# Design review: a minibinder for a Thiothrix ketosteroid isomerase homolog

The site on this ketosteroid isomerase homolog from Thiothrix poses a mixed chemical problem. Hydrophobic side chains lie among acidic ones on its strands, beside a proline-rich C-terminal tail, so a binder has to cover nonpolar surface while accommodating nearby carboxylates.

Target sequence: MMNSIEQTLYETLHGWYEAIHLHDLQTAADMLTPDFRIVEHTEILDKAELLARLEDGMAYGTQTSELVDFNAQSQGDFAWATLRNCEVWTPNDAEPPMDLEFVETVIFQYLDGRWLIAHYHATNTNPLPPPDTEA

Starting binder, 80 residues: SILEELKEILLELKNVENAEEVEKVKEKFFEVLENIKDDEKEAKKLVKKNMVFIIYAILKKAGGKAVNLVDLYKRIKKVV

Predicted structure:
């Protein structure tokens, strides 16, 4: 069972992923701080760079997310969470959906009366399927 | 042959252990992929049936959110 602040932070992150699912780029953008950063293994993207990639990807398919094992803490105007995120990306063409699994750290900042997402780090945990090299 | 090069790349991707290895094999893969000619049907077929494996193997290096997946998907679909 989540406490009040933890539930609010969960709903913030879930709402951000729902905006992405619905291709609502403006709502997704409004849920990020101006100085937002996402860290992925070899890249650090700012807000504009992430939004541009999301917009580009929306032309090719649709993303859904299920957030599991969400745990969050706050101190003053800052909060941080860990979670597991099970995503499915469904391309617009006839190719099958792709399941992605991540463990994530999210940092939130309280600004102008609401919690926004300030920093994001994700690590892919998918098992690697075997290749098929038969002719 | 390009088909044998692709088979070797698939094995290399299976065995990558770190970010530096993944990046090197990824660069090699896309160099080979983007030079596949339209009449090399067996090479295209091998890539197409392994698309999920190729994407997932590369994504291991980045912790790859859907944004990285889409970039890889687009590059592969341009050829296959």
């Amino acid at each position: 069972m989540m406490n009040s602040i933890e539930q609010t932070l969960y709903e913030t992150l879930h709402g951000w992923y729902e905006a992405i699912h619905l291709h609502d780029l403006q709502t997704a953008a409004d849920m990020l701080t101006p100085d937002f950063r996402i860290v992925e293994h070899t890249e650090i993207l700012d807000k504009a760079e992430l939004l541009a990639r999301l917009e580009d990807g929306m032309a090719y398919g649709t993303q859904t997310s299920e957030l599991v094992d969400f745990n969050a803490q706050s101190q003053g105007d800052f909060a941080w969470a860990t979670l597991r995120n099970c995503e499915v990306w469904t391309p617009n063409d006839a190719e099958p959906p792709m399941d992605l699994e991540f463990v994530e750290t999210v940092i939130f900042q309280y600004l102008d009366g609401r919690w926004l997402i300030a920093h994001y780090h994700a690590t892919n945990t998918n098992p690697l399927p075997p290749p098929d090299t038969e002719a | 042959s390009i088909l044998e090069e692709l088979k070797e790349i698939l094995l290399e991707l299976k065995n990558v252990e770190n970010a530096e290895e993944v990046e090197k094999v990824k660069e090699k893969f896309f160099e080979v992929l983007e030079n596949i000619k339209d009449d090399e049907k067996e090479a295209k077929k091998l890539v197409k049936k392994n698309m999920v494996f190729i994407i997932y193997a590369i994504l291991k290096k980045a912790g790859g959110k859907a944004v990285n997946l889409v970039d890889l998907y687009k590059r592969i679909k341009k050829v296959v």

All structures and outcomes here were computed, with each mutation's effect inferred from a predicted complex rather than measured. Each step mutated the binder and was compared with the parent, the best design up to then.

## The central loop and the target's tail

The first step, Lys60Val/Ala62Lys/Gly64Phe, changed the end of binder helix 3 and the following loop. Lys60 had no steady contact, while Ala62 and Gly64 grazed the target around Glu40. The modelled interaction was essentially unchanged, and the parent stayed. Val60 met target Asn126 and Phe64 met target His41, but binder Lys61 lost its backbone hydrogen bond to His41, perhaps an even trade.

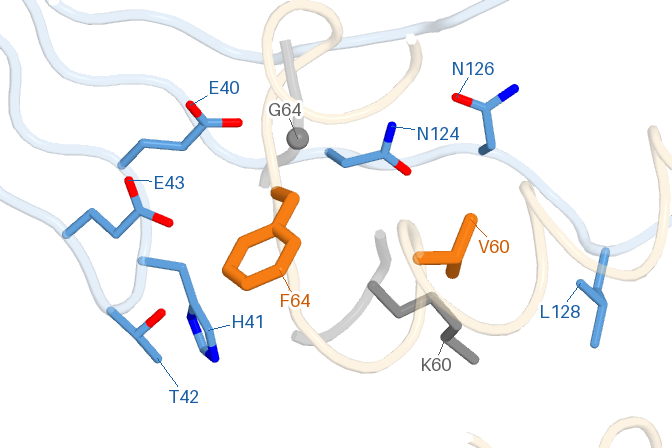
Gly64Phe and Lys60Val near target His41 and Asn126, with old side chains gray, new ones orange and target residues blue. Only one of the repeated predictions is pictured each time, with dashes for its possible hydrogen bonds; some don't hold up in repeat predictions, and the text doesn't count them.

Next came Lys14Tyr/Gly64Gln. Lys14, in helix 1, had rested on target Pro131, and Gly64 made only glancing contacts. The modelled interaction got stronger, and this became the parent. Tyr14 lay across target Pro129, Pro130 and Pro131, while Gln64 stayed peripheral. Aromatic rings stack well on proline, making tyrosine the likelier contributor, though it was not tested alone.

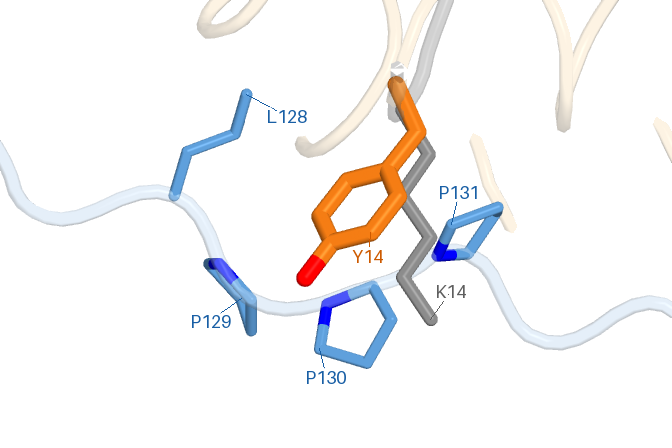
Lys14Tyr beside target Leu128 and Pro129 to Pro131.

Leu3Thr/Leu46Pro/Lys65Arg followed. Leu3 had no steady contact and Leu46 touched target Thr133. Lys65, in the loop, lay against target Phe102, hydrogen-bonded to Tyr17 and paired with Glu104. The modelled interaction became far weaker, and the variant was dropped. With no reliable pose, the cause was uncertain: proline may have disrupted helix 3, or arginine may have fitted the lysine's pocket poorly.

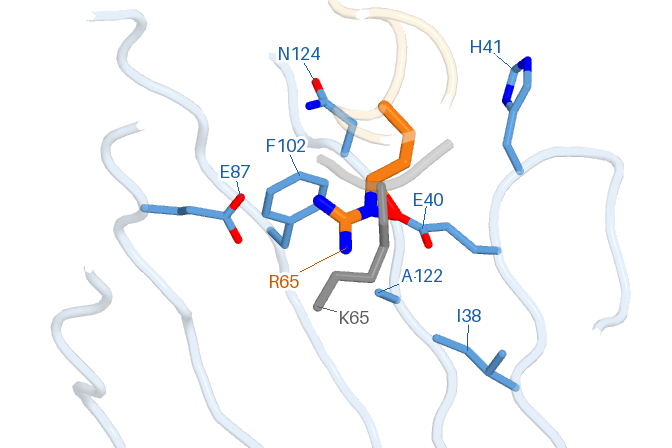
Lys65Arg among target Glu40, Glu87, Phe102 and Ala122.

## Helix 3 and its neighbors

Leu11Glu/Tyr56Glu replaced a leucine touching target Thr133 and a tyrosine that covered target Met98 and Leu100 and hydrogen-bonded to the Asp99 backbone. The modelled interaction weakened, so the parent stood. Glu11 lost steady contact, and Glu56 only brushed the target. Lost packing and a negative charge near target Asp99 were both plausible costs.

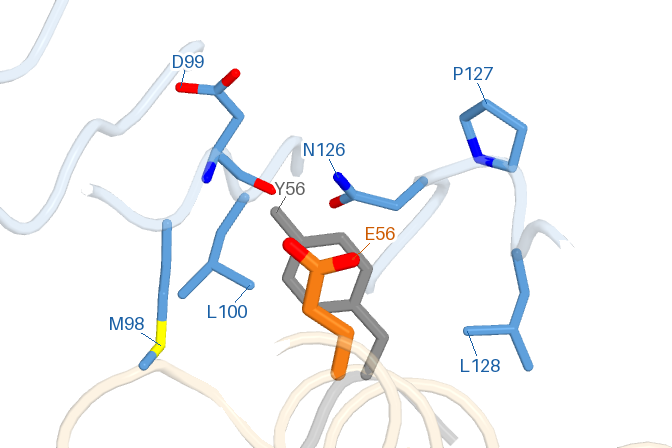
Tyr56Glu near target Met98, Asp99 and Leu100.

In Phe53Tyr/Gly63Ser, the phenylalanine had sat on target Leu128, Pro130 and Pro131, and the loop glycine had shared a backbone hydrogen bond with target His41. The result was a weaker modelled interaction, and neither mutation was kept. Tyr53 retained the same partners, whereas Ser63 lost the hydrogen bond, suggesting that the loop needed glycine's conformational freedom.

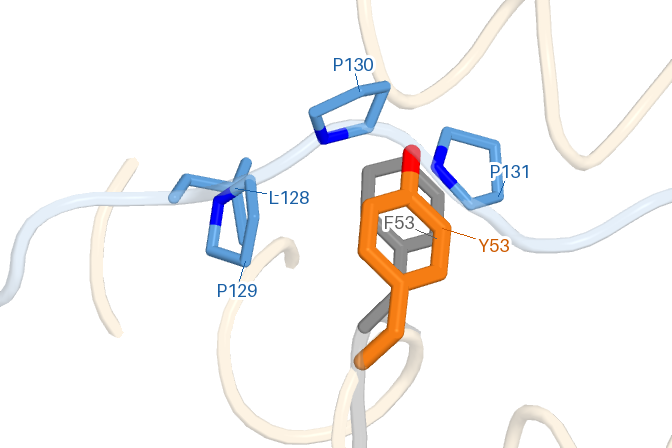
Phe53Tyr against target Leu128 and Pro129 to Pro131.

Ala57Asn/Asn68Leu altered an alanine nestled against target Leu128 and a helix 4 asparagine hydrogen-bonded to target Glu40 and Arg53. The modelled interaction got weaker, leaving the parent in place. Leu68 made no steady contact, and Asn57 hardly reached Leu128, which binder Phe53 also lost. The larger, polar residue at 57 may have disturbed the seating of the tail.

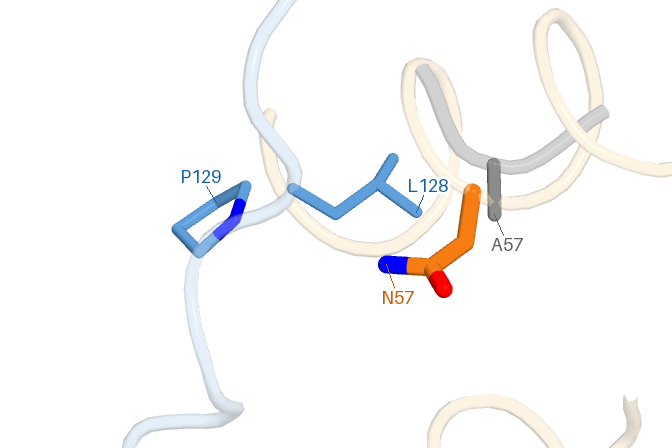
Ala57Asn next to target Leu128 and Pro129.

Lys7Ala/Ala57Pro/Ala62Val involved residues touching target Thr133, Leu128 and His41 respectively, the last also through a backbone hydrogen bond. The modelled interaction was much weaker, and the variant was discarded. No dependable pose emerged. Proline within helix 3 was the natural suspect because it breaks helical hydrogen bonding, but the other mutations could have contributed.

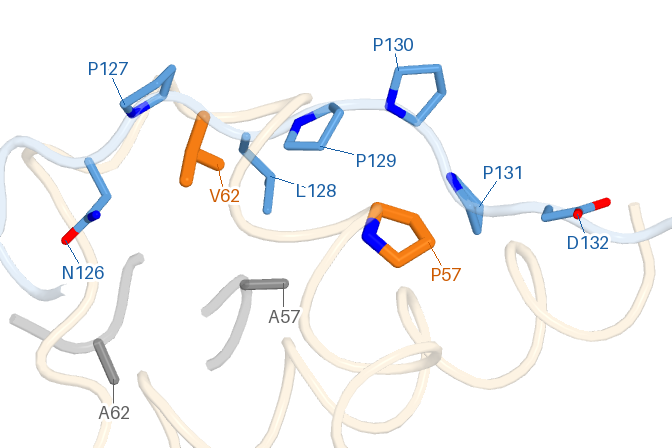
Ala62Val and Ala57Pro laid onto the parent's pose, with target Asn126 to Asp132 drawn.

Gln64Ser/Asn68Asp changed the peripheral loop glutamine and the asparagine bridging target Glu40 and Arg53. The modelled interaction stayed about level, and the parent was retained. Ser64 remained peripheral. Asp68 formed a salt bridge with target Arg53 but also approached Glu40, so attraction and repulsion may have cancelled.

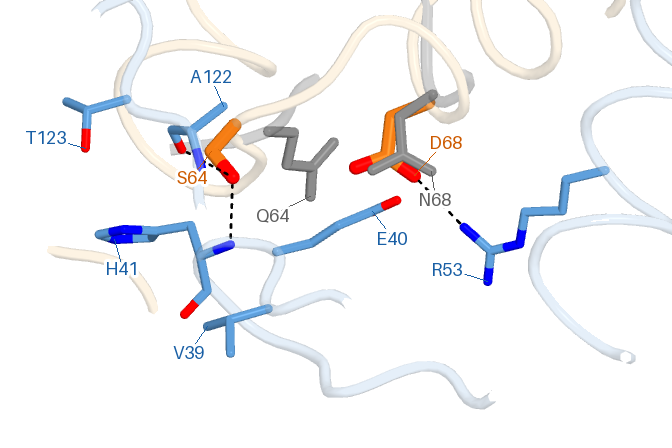
Gln64Ser and Asn68Asp near target Glu40, His41 and Arg53.

Lys49Arg/Phe53Trp/Tyr56Lys ran along helix 3. Lys49 had paired with target Asp132, Phe53 had covered the tail, and Tyr56 had lain on target Met98 and Leu100. This strengthened the modelled interaction, and all three were carried forward. Arg49 added a hydrogen bond to the Asp132 backbone. Trp53 spanned target Leu128 through Pro131 and hydrogen-bonded to the Pro129 backbone, while Lys56 lay against target Asp99. A broader ring and a complementary charge both made chemical sense, but their shares could not be separated.

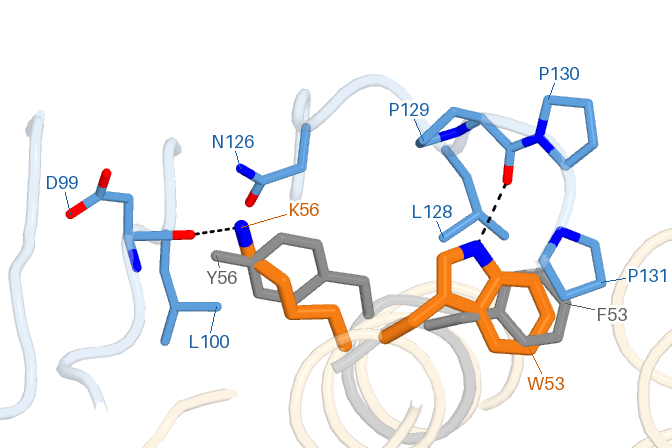
Phe53Trp and Tyr56Lys with target Asp99, Leu100 and Leu128 to Pro131.

## The start of helix 4 and the target's sheet

Ala57Lys/Ala66Thr/Val67Trp enlarged three residues. Ala57 had touched target Leu128, Ala66 had skimmed target Glu87 and Leu100, and Val67 had leaned on target Arg53. The modelled interaction came out weaker, and the set was rejected. Yet Thr66 hydrogen-bonded to Glu87, and Trp67 reached target Trp16, Ile38, Leu50 and Leu54. Binder Tyr14 and Trp53 each lost part of their hold on the tail, so the added bulk may have shifted the fit.

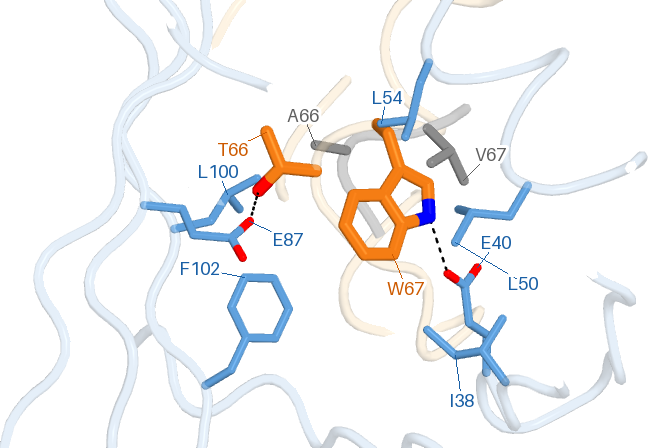
Val67Trp and Ala66Thr near target Ile38, Leu50, Leu54 and Glu87.

Leu59Ile/Gln64Gly/Ala66Thr changed three residues in faint contact, Leu59 with target Leu100, Gln64 with Glu40 and Asn124, and Ala66 with Glu87 and Leu100. A stronger modelled interaction made this the new parent. Ile59 settled onto target Leu100 and Asn124, Gly64 stayed marginal, and Thr66 met target Gln63 and Trp89 while hydrogen-bonding to Glu87. Binder Lys56 also gained a salt bridge to target Asp99. The branched side chains probably filled small gaps, and the previous step's loss now seemed more attributable to Lys57 or Trp67.

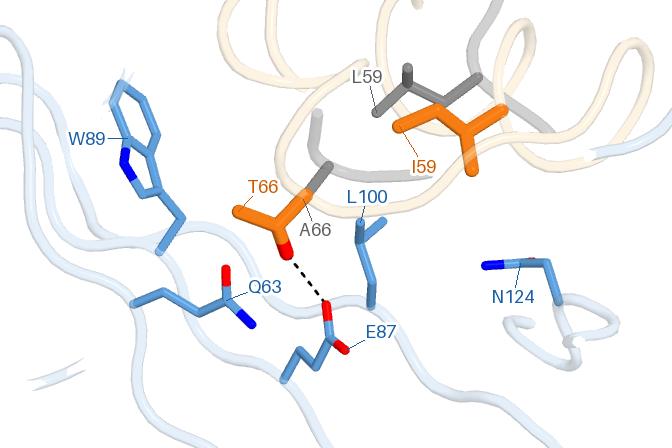
Ala66Thr and Leu59Ile against target Gln63, Glu87, Trp89, Leu100 and Asn124.

## The acidic rim and the Trp89 and Met98 patch

Lys48Tyr/Arg49Gly replaced helix 3 residues that formed salt bridges with target Glu95 and Asp132 respectively. There was no clear change in the modelled interaction, and the parent remained. Tyr48 packed against Glu95 and hydrogen-bonded to it, while Gly49 had no steady contact. Either these salt bridges contributed little, or the tyrosine offset their loss.

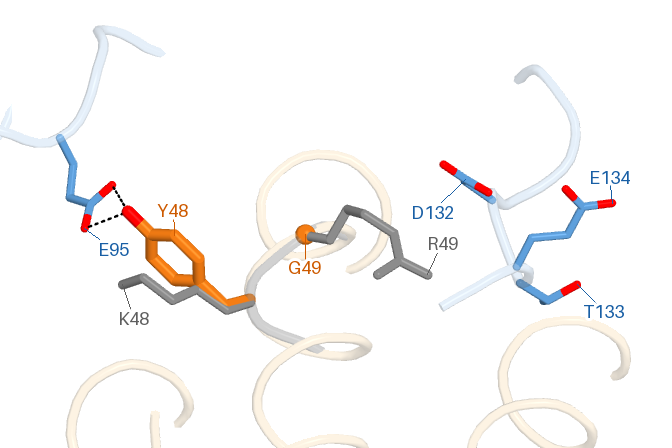
Arg49Gly and Lys48Tyr near target Glu95 and Asp132 to Glu134.

Trp53Lys/Leu69Ile exchanged the ring lying on the tail and a helix 4 leucine set against target Trp89, Met98 and Leu100. The modelled interaction weakened sharply, and the pair was not kept. Ile69 preserved the leucine's partners, but Lys53 packed only on target Pro129, with a hydrogen bond to the Pro130 backbone. Losing the aromatic face was the most likely cause.

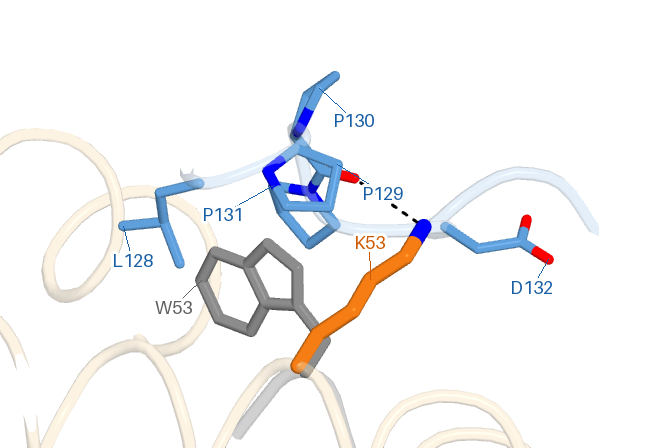
Trp53Lys beside target Leu128 to Asp132.

Before Lys7Ser/Lys61Arg/Leu69Ala, Lys7 had hydrogen-bonded to the target Thr133 backbone, Lys61 had made a backbone hydrogen bond to target His41, and Leu69 had filled the hydrophobic patch. The modelled interaction got weaker, and the parent held. Both hydrogen bonds disappeared, and Ala69 reached only target Met98. An underfilled patch probably accounted for part of the loss.

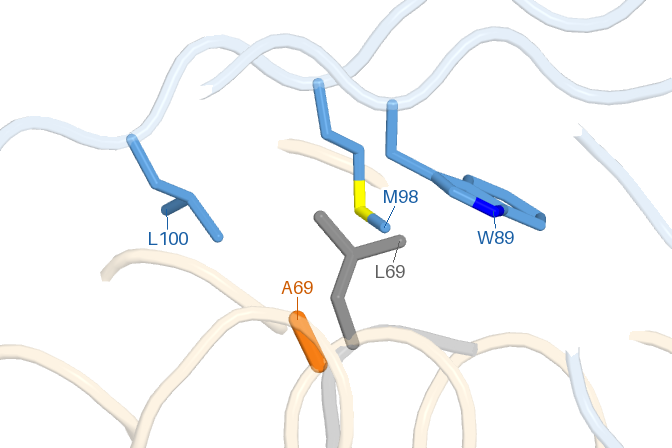
Leu69Ala facing target Trp89, Met98 and Leu100.

Ile55Tyr/Tyr73Leu changed an isoleucine on target Met98 and a helix 4 tyrosine that touched target Trp89, Pro91, Glu95 and Met98 and hydrogen-bonded to Asp93. It gave a weaker modelled interaction and was set aside. Tyr55 still met Met98, but Leu73 kept only Trp89, suggesting that the ring's reach and hydroxyl mattered at 73.

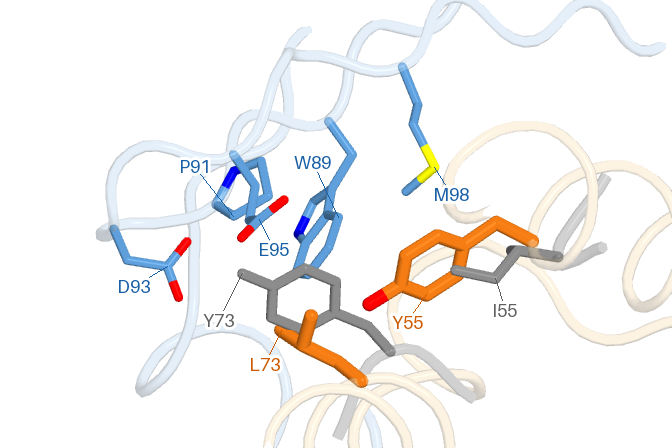
Tyr73Leu and Ile55Tyr around target Trp89, Pro91, Asp93, Glu95 and Met98.

Leu11Ile/Lys56Asp replaced a leucine resting on target Pro131 and the lysine paired with target Asp99. The modelled interaction got far weaker, so the parent was unchanged. Ile11 only grazed the tail, and Asp56 left Asp99 for target Leu128. As with the earlier glutamate, repulsion from Asp99 was a likely cause, although both variants also altered binder position 11.

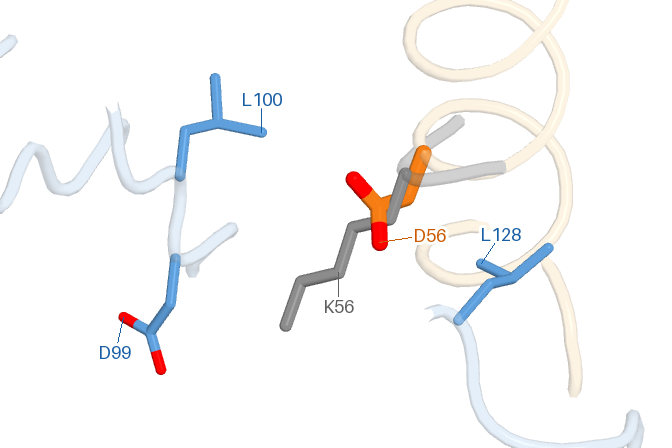
Lys56Asp near target Asp99, Leu100 and Leu128.

## What the target wants

The best design carried Lys14Tyr/Lys49Arg/Phe53Trp/Tyr56Lys/Leu59Ile/Ala66Thr, with position 64 back at glycine. Its interface was confidently predicted, and its modelled interaction was far stronger than the starting binder's.

Final binder: SILEELKEILLELYNVENAEEVEKVKEKFFEVLENIKDDEKEAKKLVKRNMVWIIKAIIKKAGGKTVNLVDLYKRIKKVV

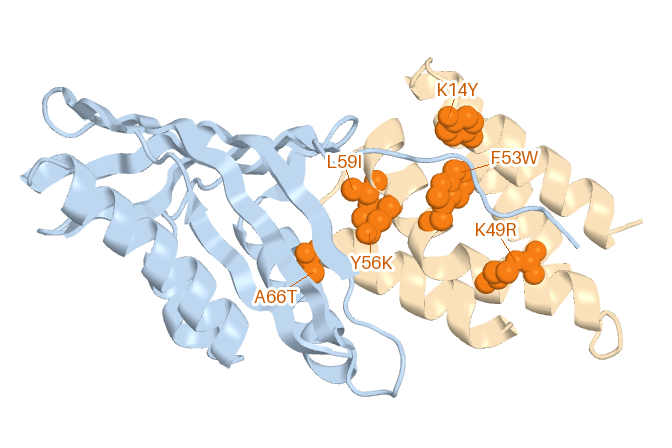
The final complex, with the target pale blue, the binder pale orange and side chains that differ from the start as orange spheres.

The predictions favored aromatic faces on the target's proline-rich tail, supplied by binder Tyr14 and Trp53, with a small alanine at 57 beside target Leu128. Across the sheet they favored binder Lys56 opposite target Asp99, Ile59 on Leu100, Thr66 at Glu87, and a full-sized aliphatic residue at 69 with Tyr73 over the Trp89 and Met98 patch. In the binder's loop they supported keeping Gly63 and the pocket-filling Lys65, while position 64 and the rim charges at 48 and 49 appeared tolerant.

The predictions argued against acids at binder position 56, proline in helix 3, larger residues at 57 and smaller ones at 69 or 73, and loss of the ring at 53. Since mutations always came in groups, each preference remained an inference.